# A helical minibinder against a bacterial HD domain protein

A helical tryptophan is the landmark of this site on a bacterial HD domain-containing protein. Around it lie nonpolar side chains and loops bearing arginines.

Target sequence: MAIQERIPLLEQILDQWQGTIGSQYQPYKNHVYRVVNFCLILHQSTQDDQEKFVIAGCFHDIGIWTDNTVDYLEPSIEVAKKYLQDNGKEQWSKEIELMIDQHHKIRRYPDSKYPLVEVFRKADWIDVSMGIRSFDLSKNDIQKVLDTFPNLGFHKNLLNLGKTELLAHRRNPLPMIKW

Starting binder, 74 residues: MSDFFSEKNIRKMLKTTKRMAENMKKRGKDPEAADEALEDIDHIEKAMSSSSSSSSTEDLFYFAFYLFLRLQFR

Modelled complex:
Amino acid sequence: MAIQERIPLLEQILDQWQGTIGSQYQPYKNHVYRVVNFCLILHQSTQDDQEKFVIAGCFHDIGIWTDNTVDYLEPSIEVAKKYLQDNGKEQWSKEIELMIDQHHKIRRYPDSKYPLVEVFRKADWIDVSMGIRSFDLSKNDIQKVLDTFPNLGFHKNLLNLGKTELLAHRRNPLPMIKW
Amino acid sequence: MSDFFSEKNIRKMLKTTKRMAENMKKRGKDPEAADEALEDIDHIEKAMSSSSSSSSTEDLFYFAFYLFLRLQFR
């Protein structure tokens, strides 16, 4: 499978958010490219499918920076819905909402009405697991994607955000780890 | 800081995460998520014990931490 090294829609969407994302722009863009490429390897995609993966990919974590919060799903969904409305794609709102809402879930998404939701969830888990959880992808395909779009400290930043969230709840459920 | 990403710390996180998943199954709370978490724990443990594994300890730490975080705040 040929890796999609440049996707014009992806570039167009994220360019509008470069100022908001700031120093994490390139790490986040690389993460989105990895997730979209995993989707395209996992799923034989129509042109509409590819656009949906790109839109969901671009917006799924955007709430981290639009609202400066680790509770980013609702802000991400709101920004994505506005994009869809502004671009005449409101008919995709429910599907894109589900792709964003479900992407971080450990359990599979069982509803066959929106098959891209489970594909997108798997793709994000492949990336956040550093390829250790591969689902139906070969290690070779995963490694090619990882080599094409370097991490640039994206996962380290996720760890720092998660640490902040754990400490903010006044509980230290991992007290044996010296942070 | 090499101790932070140590196999010891990974195993401590996995022990806590495994206990959480097992308790979820006992209580019948989201047993499919618990089963998937246990599968992910198994993948991490296999990667740590394999002398031929290409995964770094830091990468394994990131996966273990993210898995814990997602189960904690599901």

All structures and binding outcomes here come from prediction, not measurement. Each design makes one replacement in the best design so far, and replacements always refer to the binder.

## The Ile106 loop and the Trp125 patch

E36Y changes a glutamate in binder helix 2 that rests against target Ile106 and forms a salt bridge with target Arg133. Predicted affinity is lower than for the starting binder. The tyrosine touches target Ile106 and Arg107, and the salt bridge is gone, so either lost charge or added bulk could be responsible.

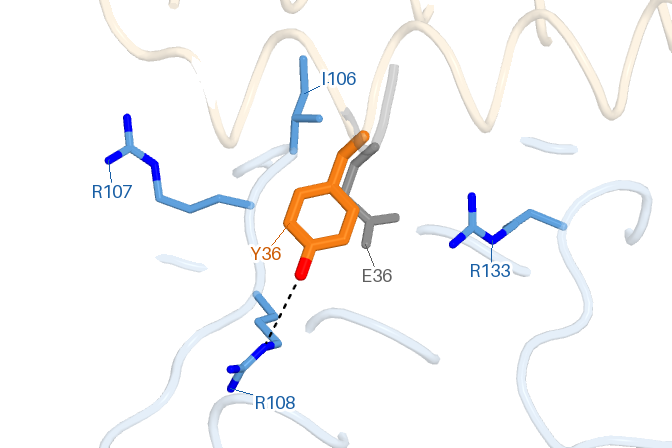
E36Y near target Ile106, Arg107 and Arg133, with the old side chain gray, the new one orange and target residues blue. Dashes in these pictures mark polar contacts in a single prediction; the description keeps to bonds found in a majority of the models.

E36V replaces the same glutamate with a small, branched side chain. Predicted binding is essentially unchanged, and Glu36 stays. Valine keeps the Ile106 contact without the salt bridge, which suggests that tyrosine's difficulty is its size rather than the missing charge.

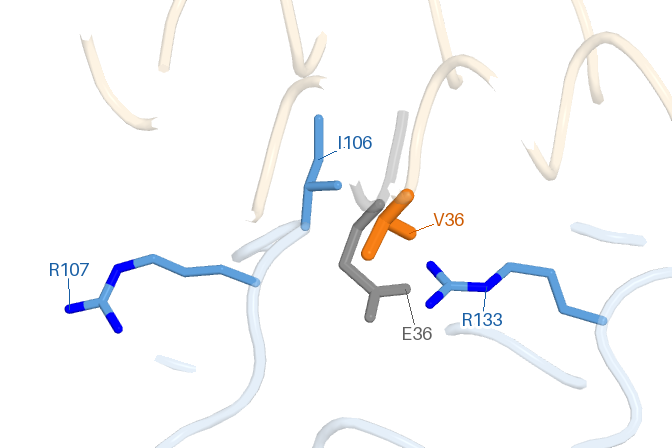
E36V beside target Ile106, Arg107 and Arg133.

In binder helix 3, L67I alters a leucine that lies against target Trp125. This design comes out behind in the prediction. Isoleucine only grazes target Trp125 and Ile106, and binder Arg70 loses contact with Ile106. Branching nearer the backbone probably fits the indole ring less well.

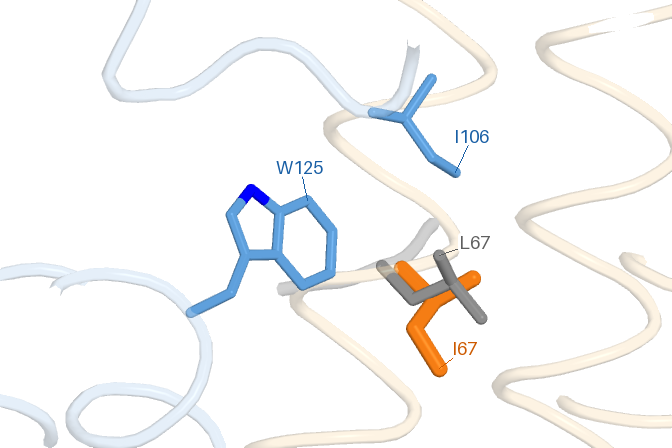
L67I with target Ile106 and Trp125.

F63E puts an acid in place of a helix 3 phenylalanine nestled among target Trp125, Ser129, Ile132 and Arg133. Predicted binding is sharply reduced. No reliable bound arrangement emerges, so new contacts cannot be read, but burying a charge where a nonpolar ring sat is likely costly.

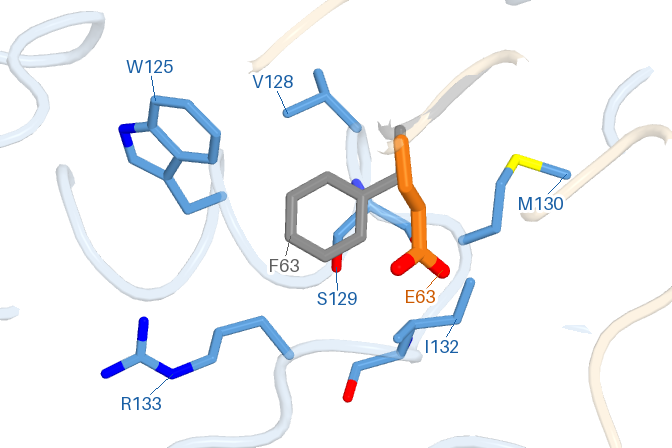
F63E laid onto the earlier design's pose, among target Trp125, Ser129, Ile132 and Arg133.

A37V enlarges a helix 2 alanine that scarcely reaches target Ile106. The replacement is predicted to be damaging. Valine does meet Ile106, but binder His43, Phe61 and Tyr62 lose contact with target Arg133, Leu159 and His155, respectively. The extra bulk may shift how the binder sits.

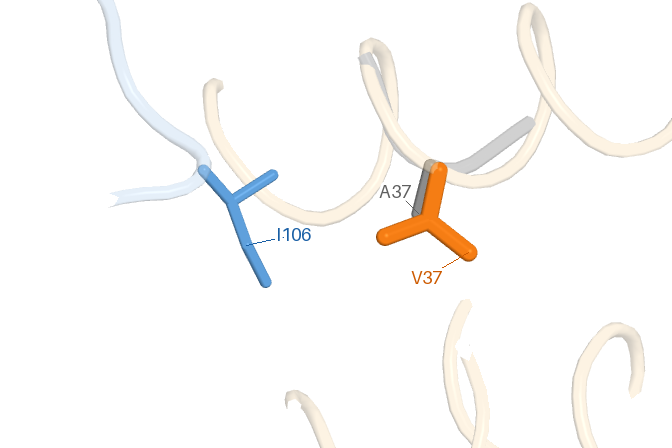
A37V next to target Ile106.

## Helix 3 and the target's helical face

Y66F removes the hydroxyl from a helix 3 tyrosine that contacts target Trp125 and Val128. Predicted affinity is higher, and this becomes the best design so far. The ring keeps both partners and also reaches target His155, Leu158 and Leu159, while binder Asp40 gains a hydrogen bond to Trp125. Without a polar group to bury, the ring can probably settle more fully into this largely nonpolar pocket.

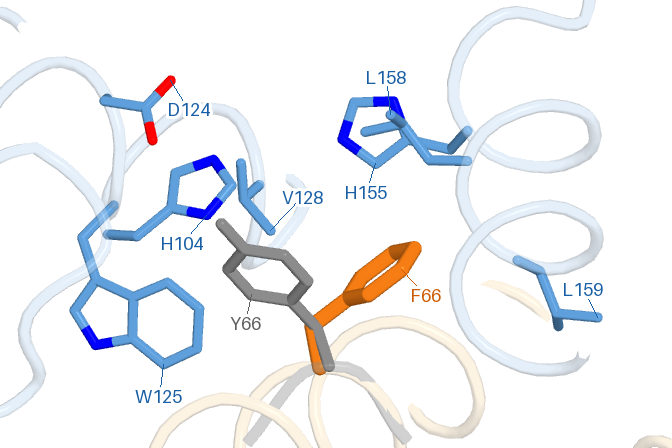
Y66F among target Trp125, Val128, His155, Leu158 and Leu159.

With Phe66 carried forward, L69Y replaces a helix 3 leucine that touches target Leu166. The result is expected to be a weaker binder. Tyrosine contacts target Gly162 and Leu166, but binder Asp40 and Phe66 both part from Trp125. The larger ring may nudge the binder out of position.

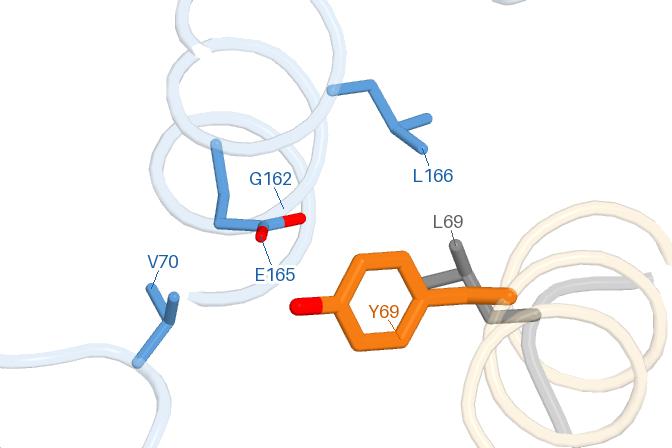
L69Y near target Gly162, Glu165 and Leu166.

L67H exchanges the leucine against target Trp125 for a polar ring. It comes out far behind in the prediction, and the binder cannot be placed with confidence. Histidine presumably supplies neither the shape nor the nonpolar surface of leucine.

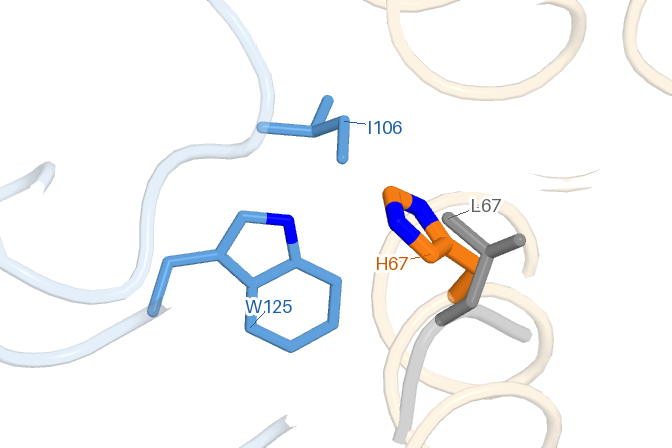
L67H laid onto the earlier design's pose, beside target Ile106 and Trp125.

F63W enlarges the ring that sits among target Trp125, Ser129, Ile132 and Arg133. Predicted affinity is much lower. The tryptophan retains only Ser129 and Ile132, and binder Glu36 and Glu39 lose contacts with Arg133. Together with F63E, this suggests a pocket selective for size as well as nonpolar character.

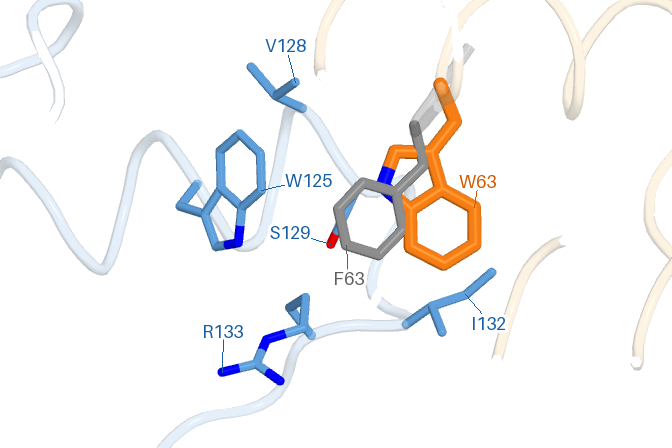
F63W among target Trp125, Ser129, Ile132 and Arg133.

L67N swaps the leucine on target Trp125 for an amide of similar outline. The replacement is predicted to be severely damaging. Asparagine makes only glancing contact with Trp125, and binder Arg70 loses its contact with target His104. All three replacements here point to a need for both leucine's shape and its hydrophobicity.

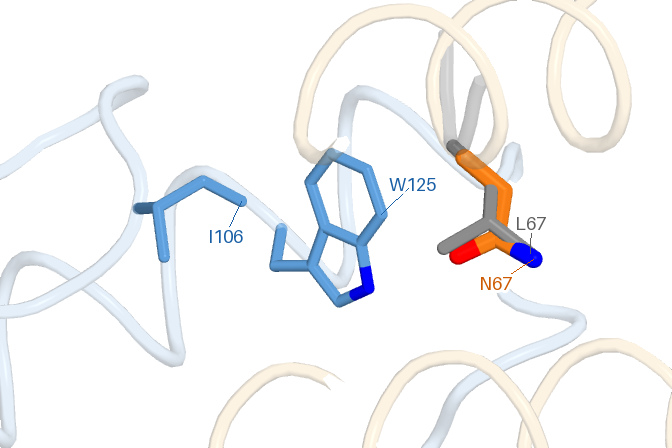
L67N with target Ile106 and Trp125.

## Around Met130 and Ile132

Near the start of helix 3, L60N changes a leucine that leans on target Ile132. This design is expected to be a far weaker binder. Asparagine hardly reaches Ile132, and binder Thr16 and Tyr62 lose touch with target Leu174 and Met130, respectively. The leucine's nonpolar contact may anchor this end of the helix.

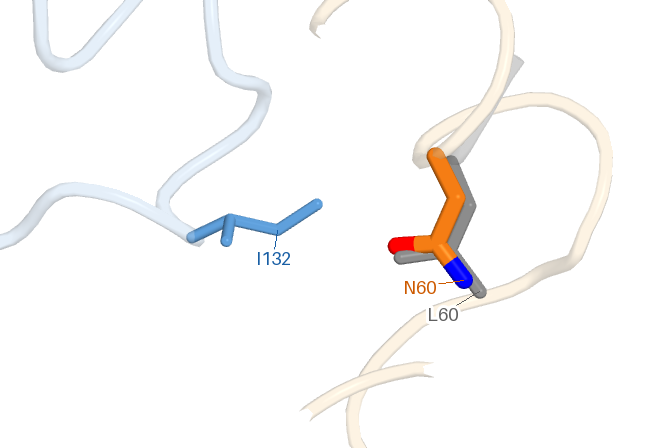
L60N beside target Ile132.

Next door, D59Y replaces an aspartate lying against target Met130. Predicted binding is greatly reduced. The modelled complex is too uncertain for contacts to explain why. The ring may not fit, or the helix may miss an acidic residue, which is generally stabilizing near its amino end.

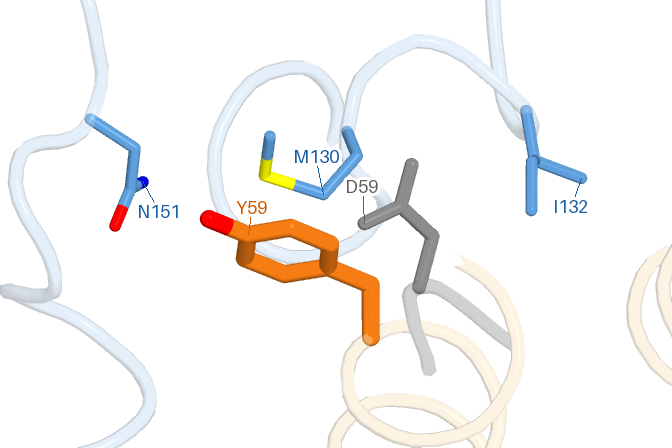
D59Y laid onto the earlier design's pose, near target Met130, Ile132 and Asn151.

Y62F takes the hydroxyl off a helix 3 tyrosine that touches target Met130, His155, Lys156 and Leu159. The design comes out behind in the prediction. Phenylalanine keeps all but Met130, while binder Asp40 loses its hydrogen bond to Trp125. The hydroxyl may help the side chain span the gap to Met130. The same chemical change thus has opposite effects at positions 62 and 66, just one helical turn apart.

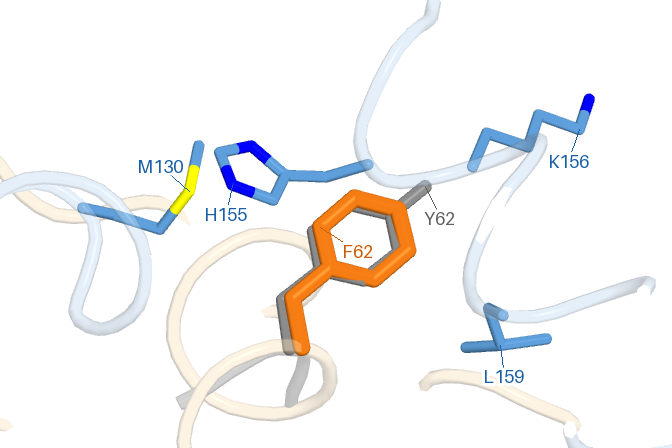
Y62F with target Met130, His155, Lys156 and Leu159.

## The charges at Asp124, Arg133 and Arg107

R70N shortens a helix 3 arginine that lies along target His104, Ile106 and Trp125 and forms a salt bridge with target Asp124. Predicted affinity is far lower. Asparagine still touches Trp125 and hydrogen-bonds to the backbone of His104 and Ile106, but the salt bridge disappears. The new bonds apparently cannot make up for arginine's reach and charge.

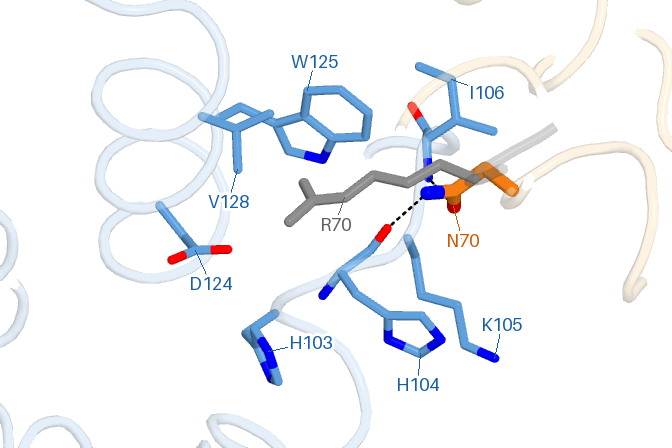
R70N among target His104, Ile106, Asp124 and Trp125.

D40N neutralizes a helix 2 aspartate that touches and hydrogen-bonds to target Trp125 and pairs with the charge of target Arg133. The replacement is predicted to be advantageous, and it joins Y66F in the best design so far. Asparagine gives up Trp125 and hydrogen-bonds to Arg133, as binder His43 now does too, while binder Phe66 also loses its Trp125 contact. With binder Glu36 and Glu39 nearby, a neutral amide may ease the crowding of negative charge around Arg133.

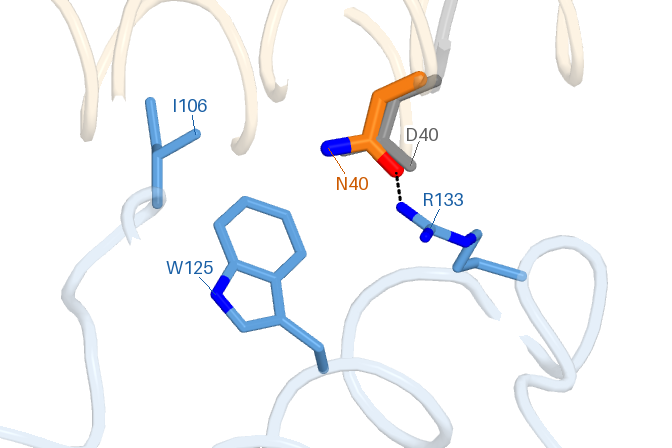
D40N near target Ile106, Trp125 and Arg133.

E32D shortens a helix 2 glutamate that forms a salt bridge with target Arg107. The change is predicted to be tolerated, with no clear gain, so Glu32 stays. Aspartate only brushes Arg107, suggesting that this particular pairing contributes little.

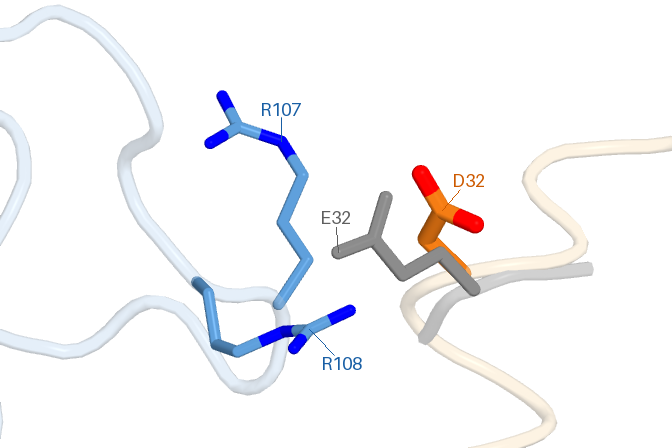
E32D beside target Arg107 and Arg108.

## The interface as a whole

The best design overall carries Y66F and D40N. Its complex is modelled with confidence, and its predicted affinity is much higher than that of the starting binder.

Final sequence: MSDFFSEKNIRKMLKTTKRMAENMKKRGKDPEAADEALENIDHIEKAMSSSSSSSSTEDLFYFAFFLFLRLQFR

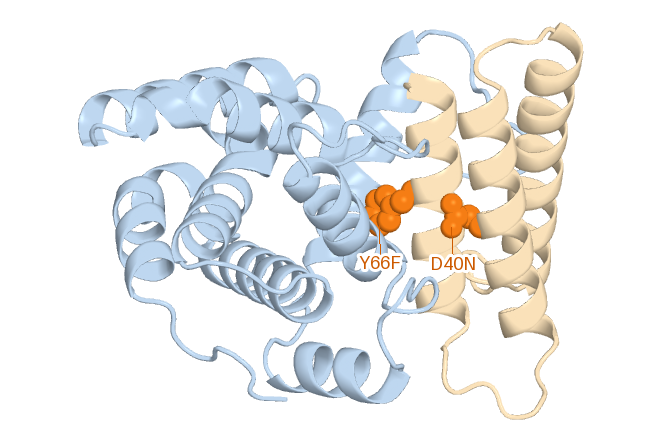
The final complex, with the target pale blue, the binder pale orange and the side chains changed by D40N and Y66F as orange spheres.

The predictions favor a closely fitted helix 3 as the core of the interface. That means phenylalanine at 63 and leucine at 67 against target Trp125, phenylalanine at 66 toward target Val128 and Leu158, and leucines at 60 and 69 on target Ile132 and Leu166. Around this core, they favor binder Asp59 and Tyr62 by target Met130, and a long, positive Arg70 reaching target Asp124.

On helix 2, they favor a neutral hydrogen-bonding side chain at 40 facing target Arg133 and a small one at 37, while the salt bridges from 32 and 36 each appear dispensable. They disfavor polar replacements at 60, 63 and 67, altered branching at 67, loss of the hydroxyl at 62, a short neutral residue at 70, and added bulk at 36, 37, 59, 63 or 69.